Editing a nanobody against a Streptomyces maltogenic amylase-like domain

The target, from a Streptomyces maltogenic amylase-like C-terminal domain-containing protein: MLAFLREYEDDLVLCVHNFSRFAQPTELDLRTYDGRHPVELIGGVRFPAIGELPYLLTLQGHGFYWFRLTRVASRIGRR

The starting binder, a 115-residue nanobody: EVQLVESGGGLVQTGDSLRLSCAASGSVLSNNDVAWFRQAPGKQRELVARVSSSGSTTYADFAKVRFTISRDTAKQTVYLQMSSLRPEDTAVYYCAVLYRLRLYWGQGTQVTVSS

Predicted structure:
Amino acid sequence: MLAFLREYEDDLVLCVHNFSRFAQPTELDLRTYDGRHPVELIGGVRFPAIGELPYLLTLQGHGFYWFRLTRVASRIGRR
Amino acid sequence: EVQLVESGGGLVQTGDSLRLSCAASGSVLSNNDVAWFRQAPGKQRELVARVSSSGSTTYADFAKVRFTISRDTAKQTVYLQMSSLRPEDTAVYYCAVLYRLRLYWGQGTQVTVSS
């Protein structure tokens, strides 16, 4: 299981990759990003908000997630 | 505009080798994460290999011994060298890049491995 962050300007993307053939659960420490919502880059699916607890994900074999970590609703109005 | 073009696929026999290429416009492949994926008919798209912005590489377990990802910055090309090919490697192979936190895909190249 490989997880890492990429940052550009005000944007933040979390990449999570499962290189194993087995489905794997993972718990990520994302407390620094409390209050953000992961939104998938491919399908646009919004995941639950990041909080104080470990962030639980399960990836299928050879599966992946690429999330934009969006700020709370006030960011949507920033333009 | 970011454009990715895969090439190098084809029909081969079990045990053969192929080198896939992913060419990009501009300097997109210099300092960005690039990955190869594949999708067989009726299956989900799966991760094959990645090369990070710093040049580190990671492979899916089925690829770890038989496949090598590499980057040629001068040619703005990322390669997937595949050896000891098997029928289960038959798929459309895609490259993808995360450029300025946007995901770009190529059109894919077909690899068919006959027994």
């Amino acid at each position: 299981m490989l997880a890492f962050l990429r940052e550009y300007e005000d944007d933040l993307v979390l990449c999570v990759h499962n290189f194993s053939r087995f489905a794997q659960p993972t718990e990520l420490d994302l407390r620094t990003y409390d209050g953000r919502h992961p939104v998938e880059l491919i399908g646009g699916v919004r995941f639950p908000a990041i909080g104080e607890l470990p962030y639980l994900l399960t990836l299928q074999g050879h599966g992946f997630y690429w999330f934009r970590l969006t700020r709370v609703a006030s960011r949507i109005g920033r333009r | 505009e970011v454009q990715l073009v895969e090439s190098g696929g084809g029909l081969v026999q079990t045990g053969d080798s192929l080198r896939l290429s992913c060419a990009a416009s501009g300097s997109v492949l210099s300092n960005n994460d690039v990955a190869w994926f594949r999708q067989a008919p009726g299956k989900q798209r799966e991760l094959v290999a990645r090369v990070s912005s710093s040049g580190s590489t990671t492979y899916a377990d089925f690829a770890k011994v038989r496949f090598t990802i590499s980057r040629d910055t001068a040619k703005q090309t990322v390669y997937l060298q595949m050896s000891s090919l098997r029928p289960e490697d038959t798929a459309v192979y895609y490259c993808a890049v995360l450029y300025r936190l946007r995901l770009y895909w190529g059109q894919g190249t077909q690899v068919t491995v006959s027994s």

The site is a face of target strands and adjoining loops, with aromatic residues (Phe4, Tyr8, Phe19, Trp66) among polar ones (Arg6, His17, Arg21, His62). The nanobody meets it with its three CDR loops and its framework. Numbering is sequential along each chain rather than by an antibody scheme. All structures and outcomes here are computed, and none has been tested experimentally.

1. Q: Should Arg102 to Lys go into the affinity-maturation round? A: It is optional; predicted binding is about the same. This CDR3 arginine only grazes the target's Arg68, and lysine makes no lasting contact, so little seems to be at stake. The starting binder remains the working design.

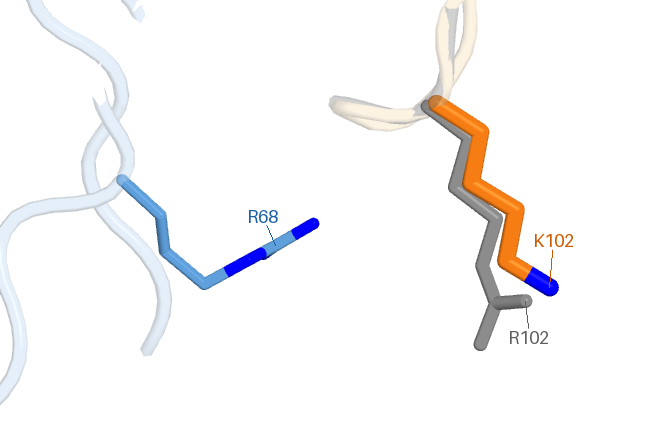
Arg102 to Lys beside the target's Arg68, with the old side chain gray, the new one orange and target residues blue. Dashes in these pictures mark polar contacts in a single prediction; the text goes by what most predictions agree on, which may be fewer bonds.

2. Q: What do Arg50 to Pro and Ser53 to Gln together do to complex formation? A: They are predicted to leave it largely unaffected. In CDR2, Arg50 lies against the target's Leu2, Phe4 and Phe19, close to the like-charged Arg6. Proline removes that charge but keeps only Phe19, while Gln53 rests against Arg6, which serine hardly reaches. Gains and losses may cancel, and neither edit is kept.

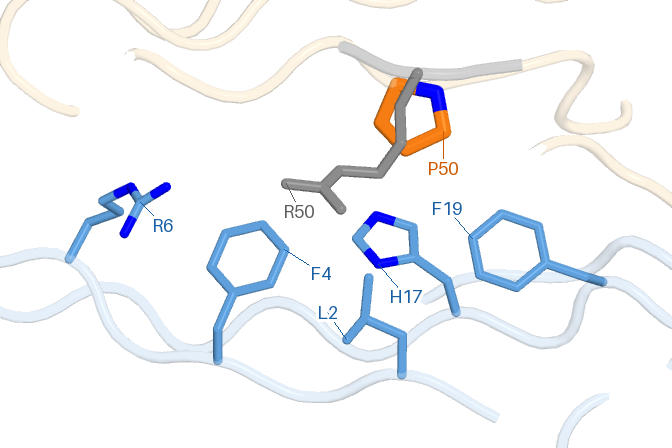
Arg50 to Pro, with the target's Leu2, Phe4, Arg6, His17 and Phe19.

3. Q: Would ordering Ala35 to Tyr give me a better binder than I have now? A: Yes, a far better one, according to the prediction. Alanine at this CDR1 position makes no stable contact. Tyrosine reaches the target's His17 and Trp66 and hydrogen-bonds to His17, probably filling an empty space. The binder's Leu47 also gains contact with the target's His62 and Phe64. This mutant becomes the working design.

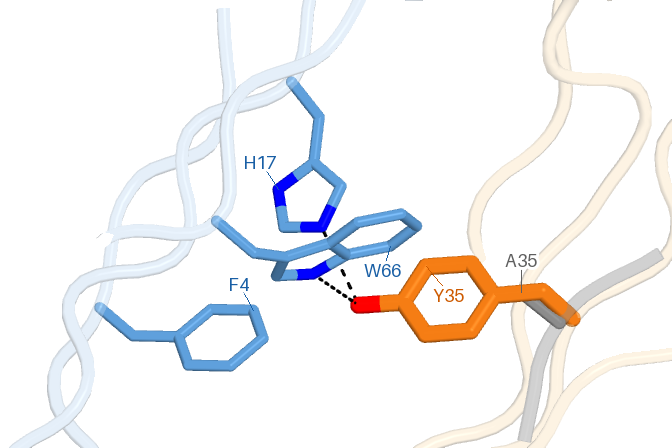
Ala35 to Tyr, with the target's Phe4, His17 and Trp66.

4. Q: Is binding lower or higher after Tyr59 to Phe? A: Neither; it is computed to be essentially the same. Either ring at this CDR2 position just brushes the target's Phe19, so the hydroxyl appears dispensable. The edit is not kept.

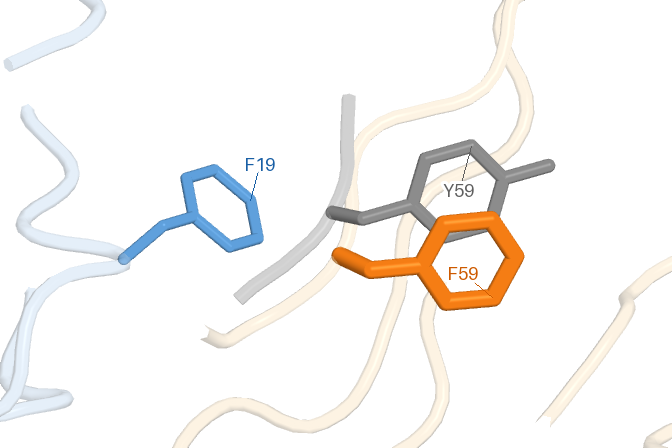
Tyr59 to Phe beside the target's Phe19.

5. Q: Should Arg100 to Asp go into the maturation round? A: No; it is predicted to undermine binding. Arg100 in CDR3 lies against the target's Tyr8 and hydrogen-bonds to it. Aspartate keeps the contact without the bond, and its negative charge may sit poorly near a stretch of target that includes Glu7 and Asp11. Arg100 stays.

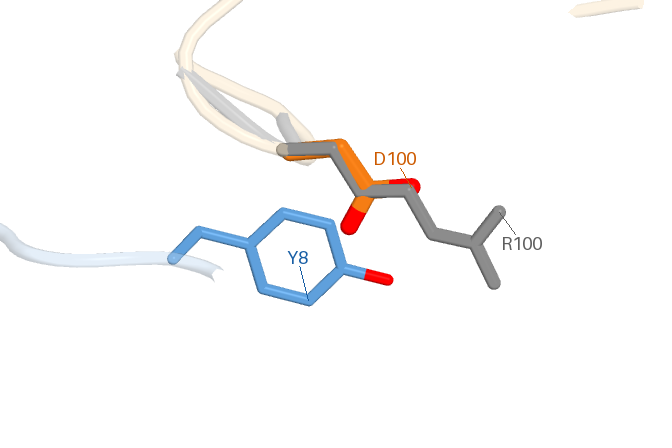
Arg100 to Asp beside the target's Tyr8.

6. Q: How does Tyr35 to Glu affect complex formation? A: It is predicted to make little difference. Glutamate preserves the hydrogen bond to the target's His17 and the contacts with His17 and Trp66. That suggests reach and a polar tip matter more here than a ring. The working design keeps Tyr35.

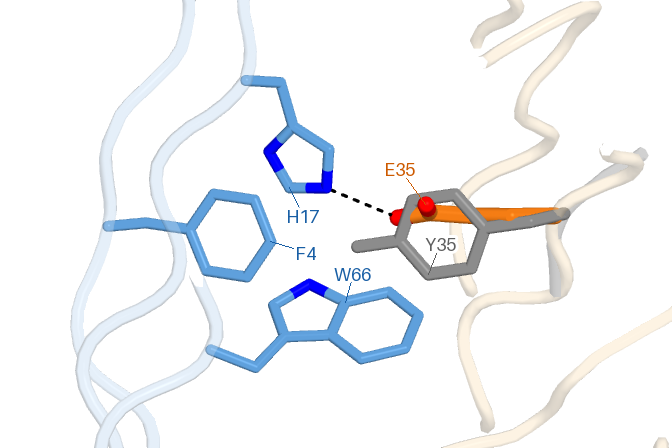
Tyr35 to Glu, with the target's Phe4, His17 and Trp66.

7. Q: Would ordering Arg50 to Asp give me a better binder? A: No, the prediction is for a far worse one. Aspartate might seem a natural partner for the target's Arg6, but the mutant has no reliably modelled placement, so its contacts cannot be read. Possibly a short, charged group is costly beside the target's hydrophobic Leu2 and Phe4, which arginine's long stem can cover. The edit is dropped.

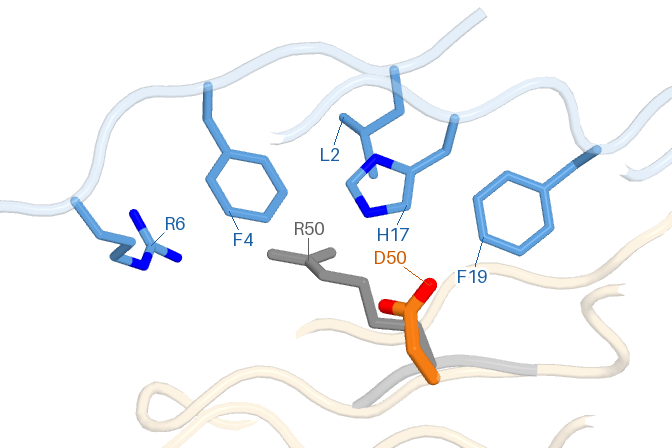
Arg50 to Asp, laid onto the earlier design's pose, with the target's Leu2, Phe4, Arg6, His17 and Phe19.

8. Q: Is binding lower or higher after Leu101 to Tyr? A: Lower, in the prediction. Leu101 in CDR3 nestles among the target's Arg6, Glu7, Tyr8, Asp11, Leu12 and Val13, with a backbone hydrogen bond to Arg68. Tyrosine retains only Asp11, suggesting that its ring does not fit this niche. Leu101 stays.

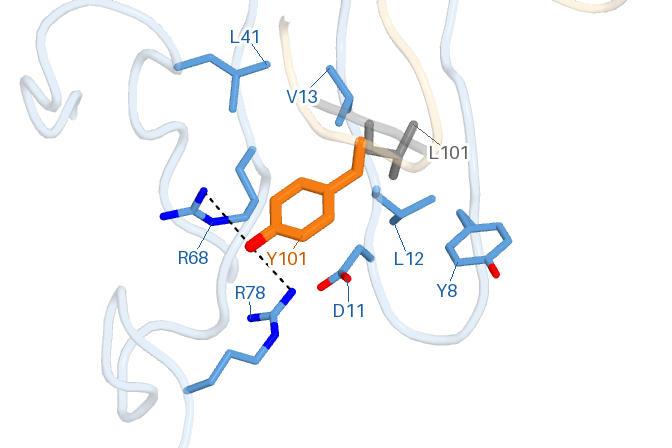
Leu101 to Tyr, with the target's Tyr8, Asp11, Leu12, Val13, Leu41, Arg68 and Arg78.

9. Q: Should Thr58 to Tyr and Tyr59 to Leu go into the maturation round? A: Yes; together they are predicted to boost binding. Thr58 touches the target's Phe19, whereas Tyr58 covers Leu2 as well. Position 59 still only skims Phe19, and the binder's Ser53 gains a hydrogen bond to the target's Arg6. Wider hydrophobic cover is a plausible reason, though neither edit is tested alone. Both enter the working design.

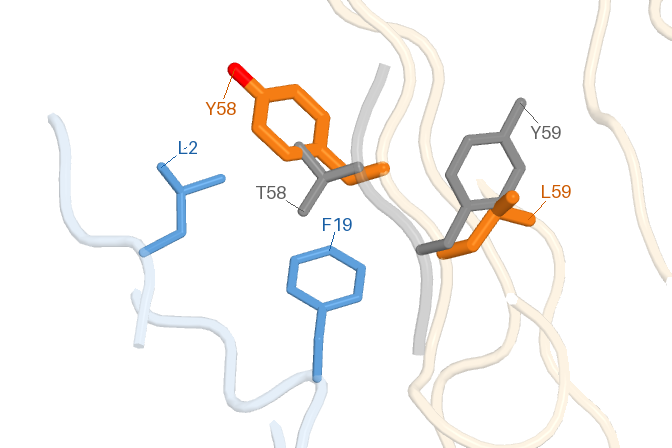
Thr58 to Tyr and Tyr59 to Leu, with the target's Leu2 and Phe19.

10. Q: What do Leu101 to Phe and Leu103 to Met together do to complex formation? A: It is predicted to be strongly disfavoured. Phe101 keeps most of leucine's neighbours but loses the target's Leu12 and the backbone bond to Arg68. Leu103, also in CDR3, touches the target's Leu41, Ile42 and Trp66, while methionine holds only Trp66. This mutant alone cannot apportion the loss, and both edits are discarded.

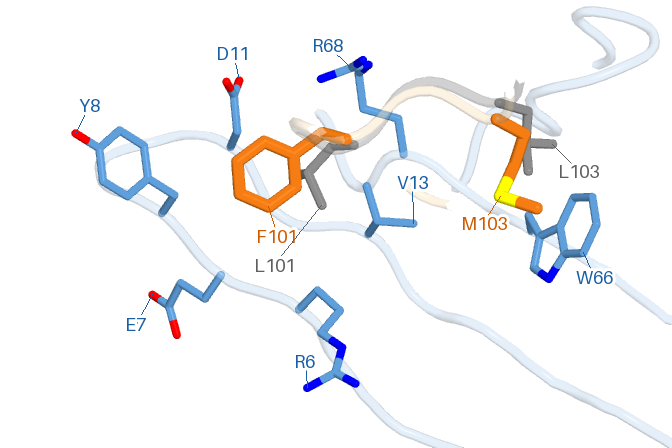
Leu101 to Phe and Leu103 to Met, with the target's Arg6, Glu7, Tyr8, Asp11, Val13, Trp66 and Arg68.

11. Q: Would ordering Leu101 to Phe by itself give me a better binder? A: No, a far worse one is expected, so this edit suffices for a large loss. The ring touches the target's Asp11, Val13 and Arg68 but gives up Arg6, Glu7, Tyr8 and Leu12. Every aromatic mutant here loses Leu12 and the backbone bond to Arg68, which points to a niche suited to leucine's shape. Leu101 stays.

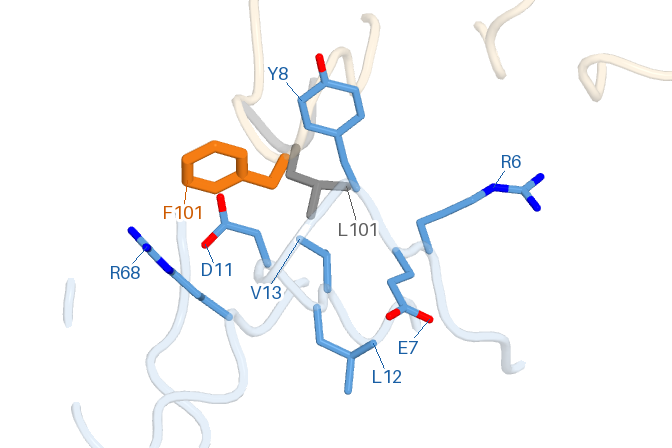
Leu101 to Phe, with the target's Arg6, Glu7, Tyr8, Asp11, Leu12, Val13 and Arg68.

12. Q: Is binding lower or higher after Ser53 to Pro and Tyr58 to Phe? A: Neither; it is modelled as about equal. Proline trades the hydrogen bond to the target's Arg6 for simple contact, and Phe58 still covers Leu2 and Phe19. Neither hydroxyl looks essential, and the working design is unchanged.

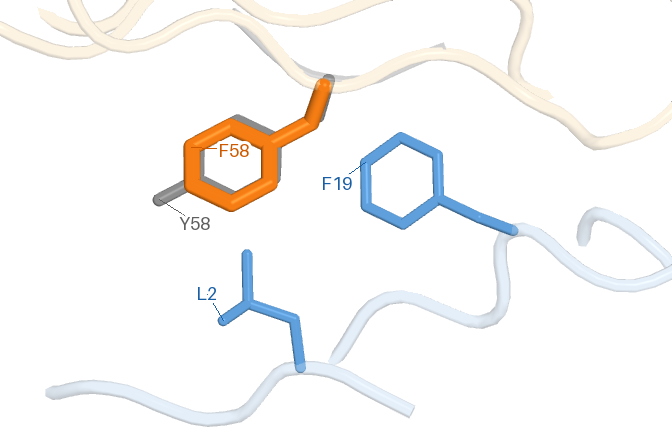
Tyr58 to Phe, with the target's Leu2 and Phe19.

13. Q: Should Leu98 to Ile and Leu103 to Asp go into the maturation round? A: They are optional; predicted binding hardly moves. In CDR3, position 98 exchanges the target's Arg6 for Leu41 and keeps Trp66. Asp103 loses the target's Ile42, but the binder's Trp105 picks up Ile42 and Trp66, perhaps compensating. The contacts do not explain why a charge is tolerated on this hydrophobic patch. Neither edit is kept.

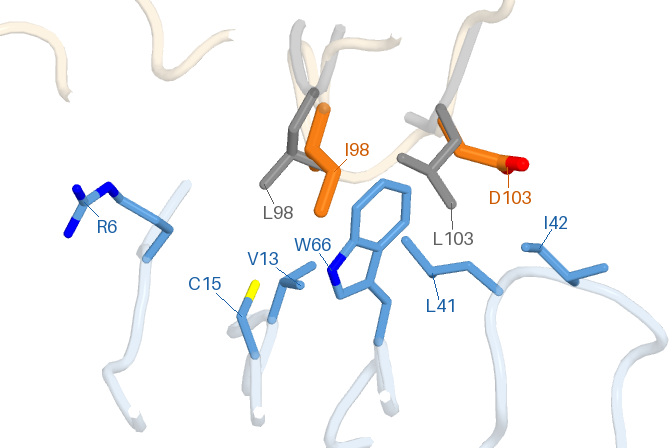
Leu98 to Ile and Leu103 to Asp, with the target's Arg6, Val13, Cys15, Leu41, Ile42 and Trp66.

14. Q: How does Arg50 to Met affect complex formation? A: It is predicted to be favoured. Methionine gives up the target's Leu2 and Phe19, keeps Phe4, adds His17 and removes the positive charge near Arg6. The earlier proline mutant also lacks that charge yet gains nothing, so a long, flexible, nonpolar side chain probably matters too. Met50 joins the working design.

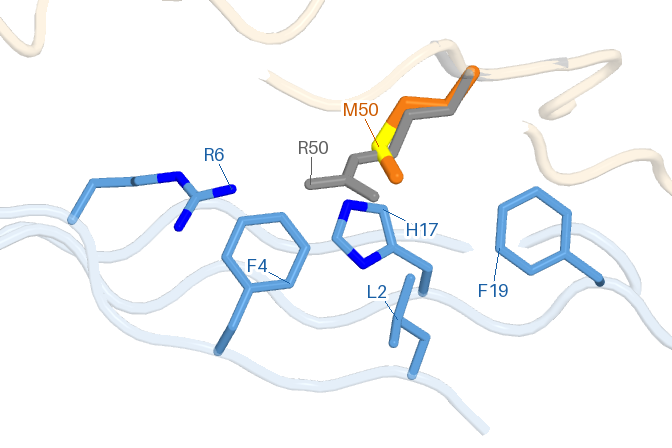
Arg50 to Met, with the target's Leu2, Phe4, Arg6, His17 and Phe19.

15. Q: Would ordering Tyr35 to Val give me a better binder? A: No, it is predicted to be worse. In the working design, Tyr35 touches and hydrogen-bonds to both His17 and Trp66 of the target. Valine keeps only a contact with Trp66. Like alanine, it seems too short to reach His17 and has no polar tip. Tyr35 stays.

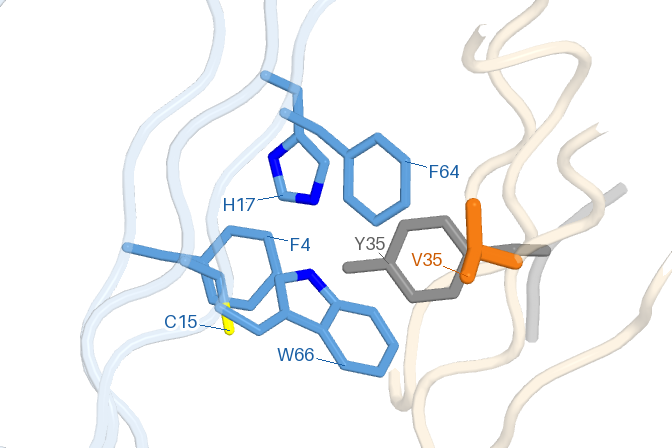
Tyr35 to Val, with the target's Phe4, Cys15, His17, Phe64 and Trp66.

16. Q: Is binding lower or higher after Arg100 to Ile? A: Neither; the prediction is much the same. Isoleucine rests against the target's Tyr8 without a hydrogen bond. Aspartate lacks that bond too, so its poorer outcome more likely reflects its negative charge or weaker nonpolar contact. The edit is not kept.

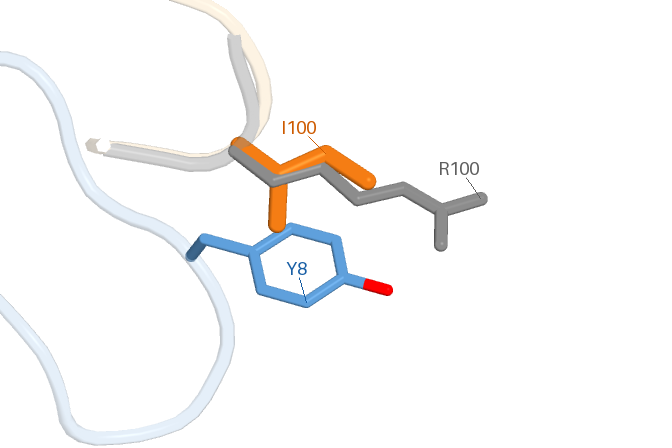
Arg100 to Ile beside the target's Tyr8.

The best design overall is mutant 14, which carries Ala35 to Tyr, Arg50 to Met, Thr58 to Tyr and Tyr59 to Leu. It is predicted to bind far better than the start, with a confidently modelled interface.

Its sequence: EVQLVESGGGLVQTGDSLRLSCAASGSVLSNNDVYWFRQAPGKQRELVAMVSSSGSTYLADFAKVRFTISRDTAKQTVYLQMSSLRPEDTAVYYCAVLYRLRLYWGQGTQVTVSS

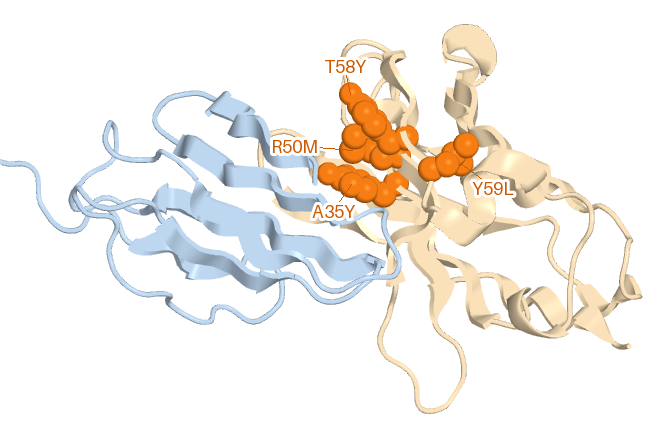
The whole final complex, with the target pale blue, the binder pale orange and side chains that differ from the start as orange spheres.

What does this target want from a binder? The predictions favour a long, hydrogen-bonding side chain at binder position 35, tyrosine or glutamate, reaching the target's His17 and Trp66. They favour methionine at 50, against Phe4 and His17, and leucine at 101, in the niche running from Arg6 to Val13. An aromatic ring at 58 appears to suit Leu2 and Phe19, though it is tested only alongside other edits. Binder positions 53, 59, 98, 102 and 103 look more forgiving, and 100 accepts arginine or isoleucine.

The final model also relies on binder residues that are never edited: Asp33 and Asp61 form salt bridges with the target's Arg6 and Arg21, Glu46 and Leu47 hydrogen-bond to His62, and Phe37 lies against Phe64 and Trp66. The predictions argue against small nonpolar residues at binder position 35, aspartate at 50 or 100, and aromatic rings at 101.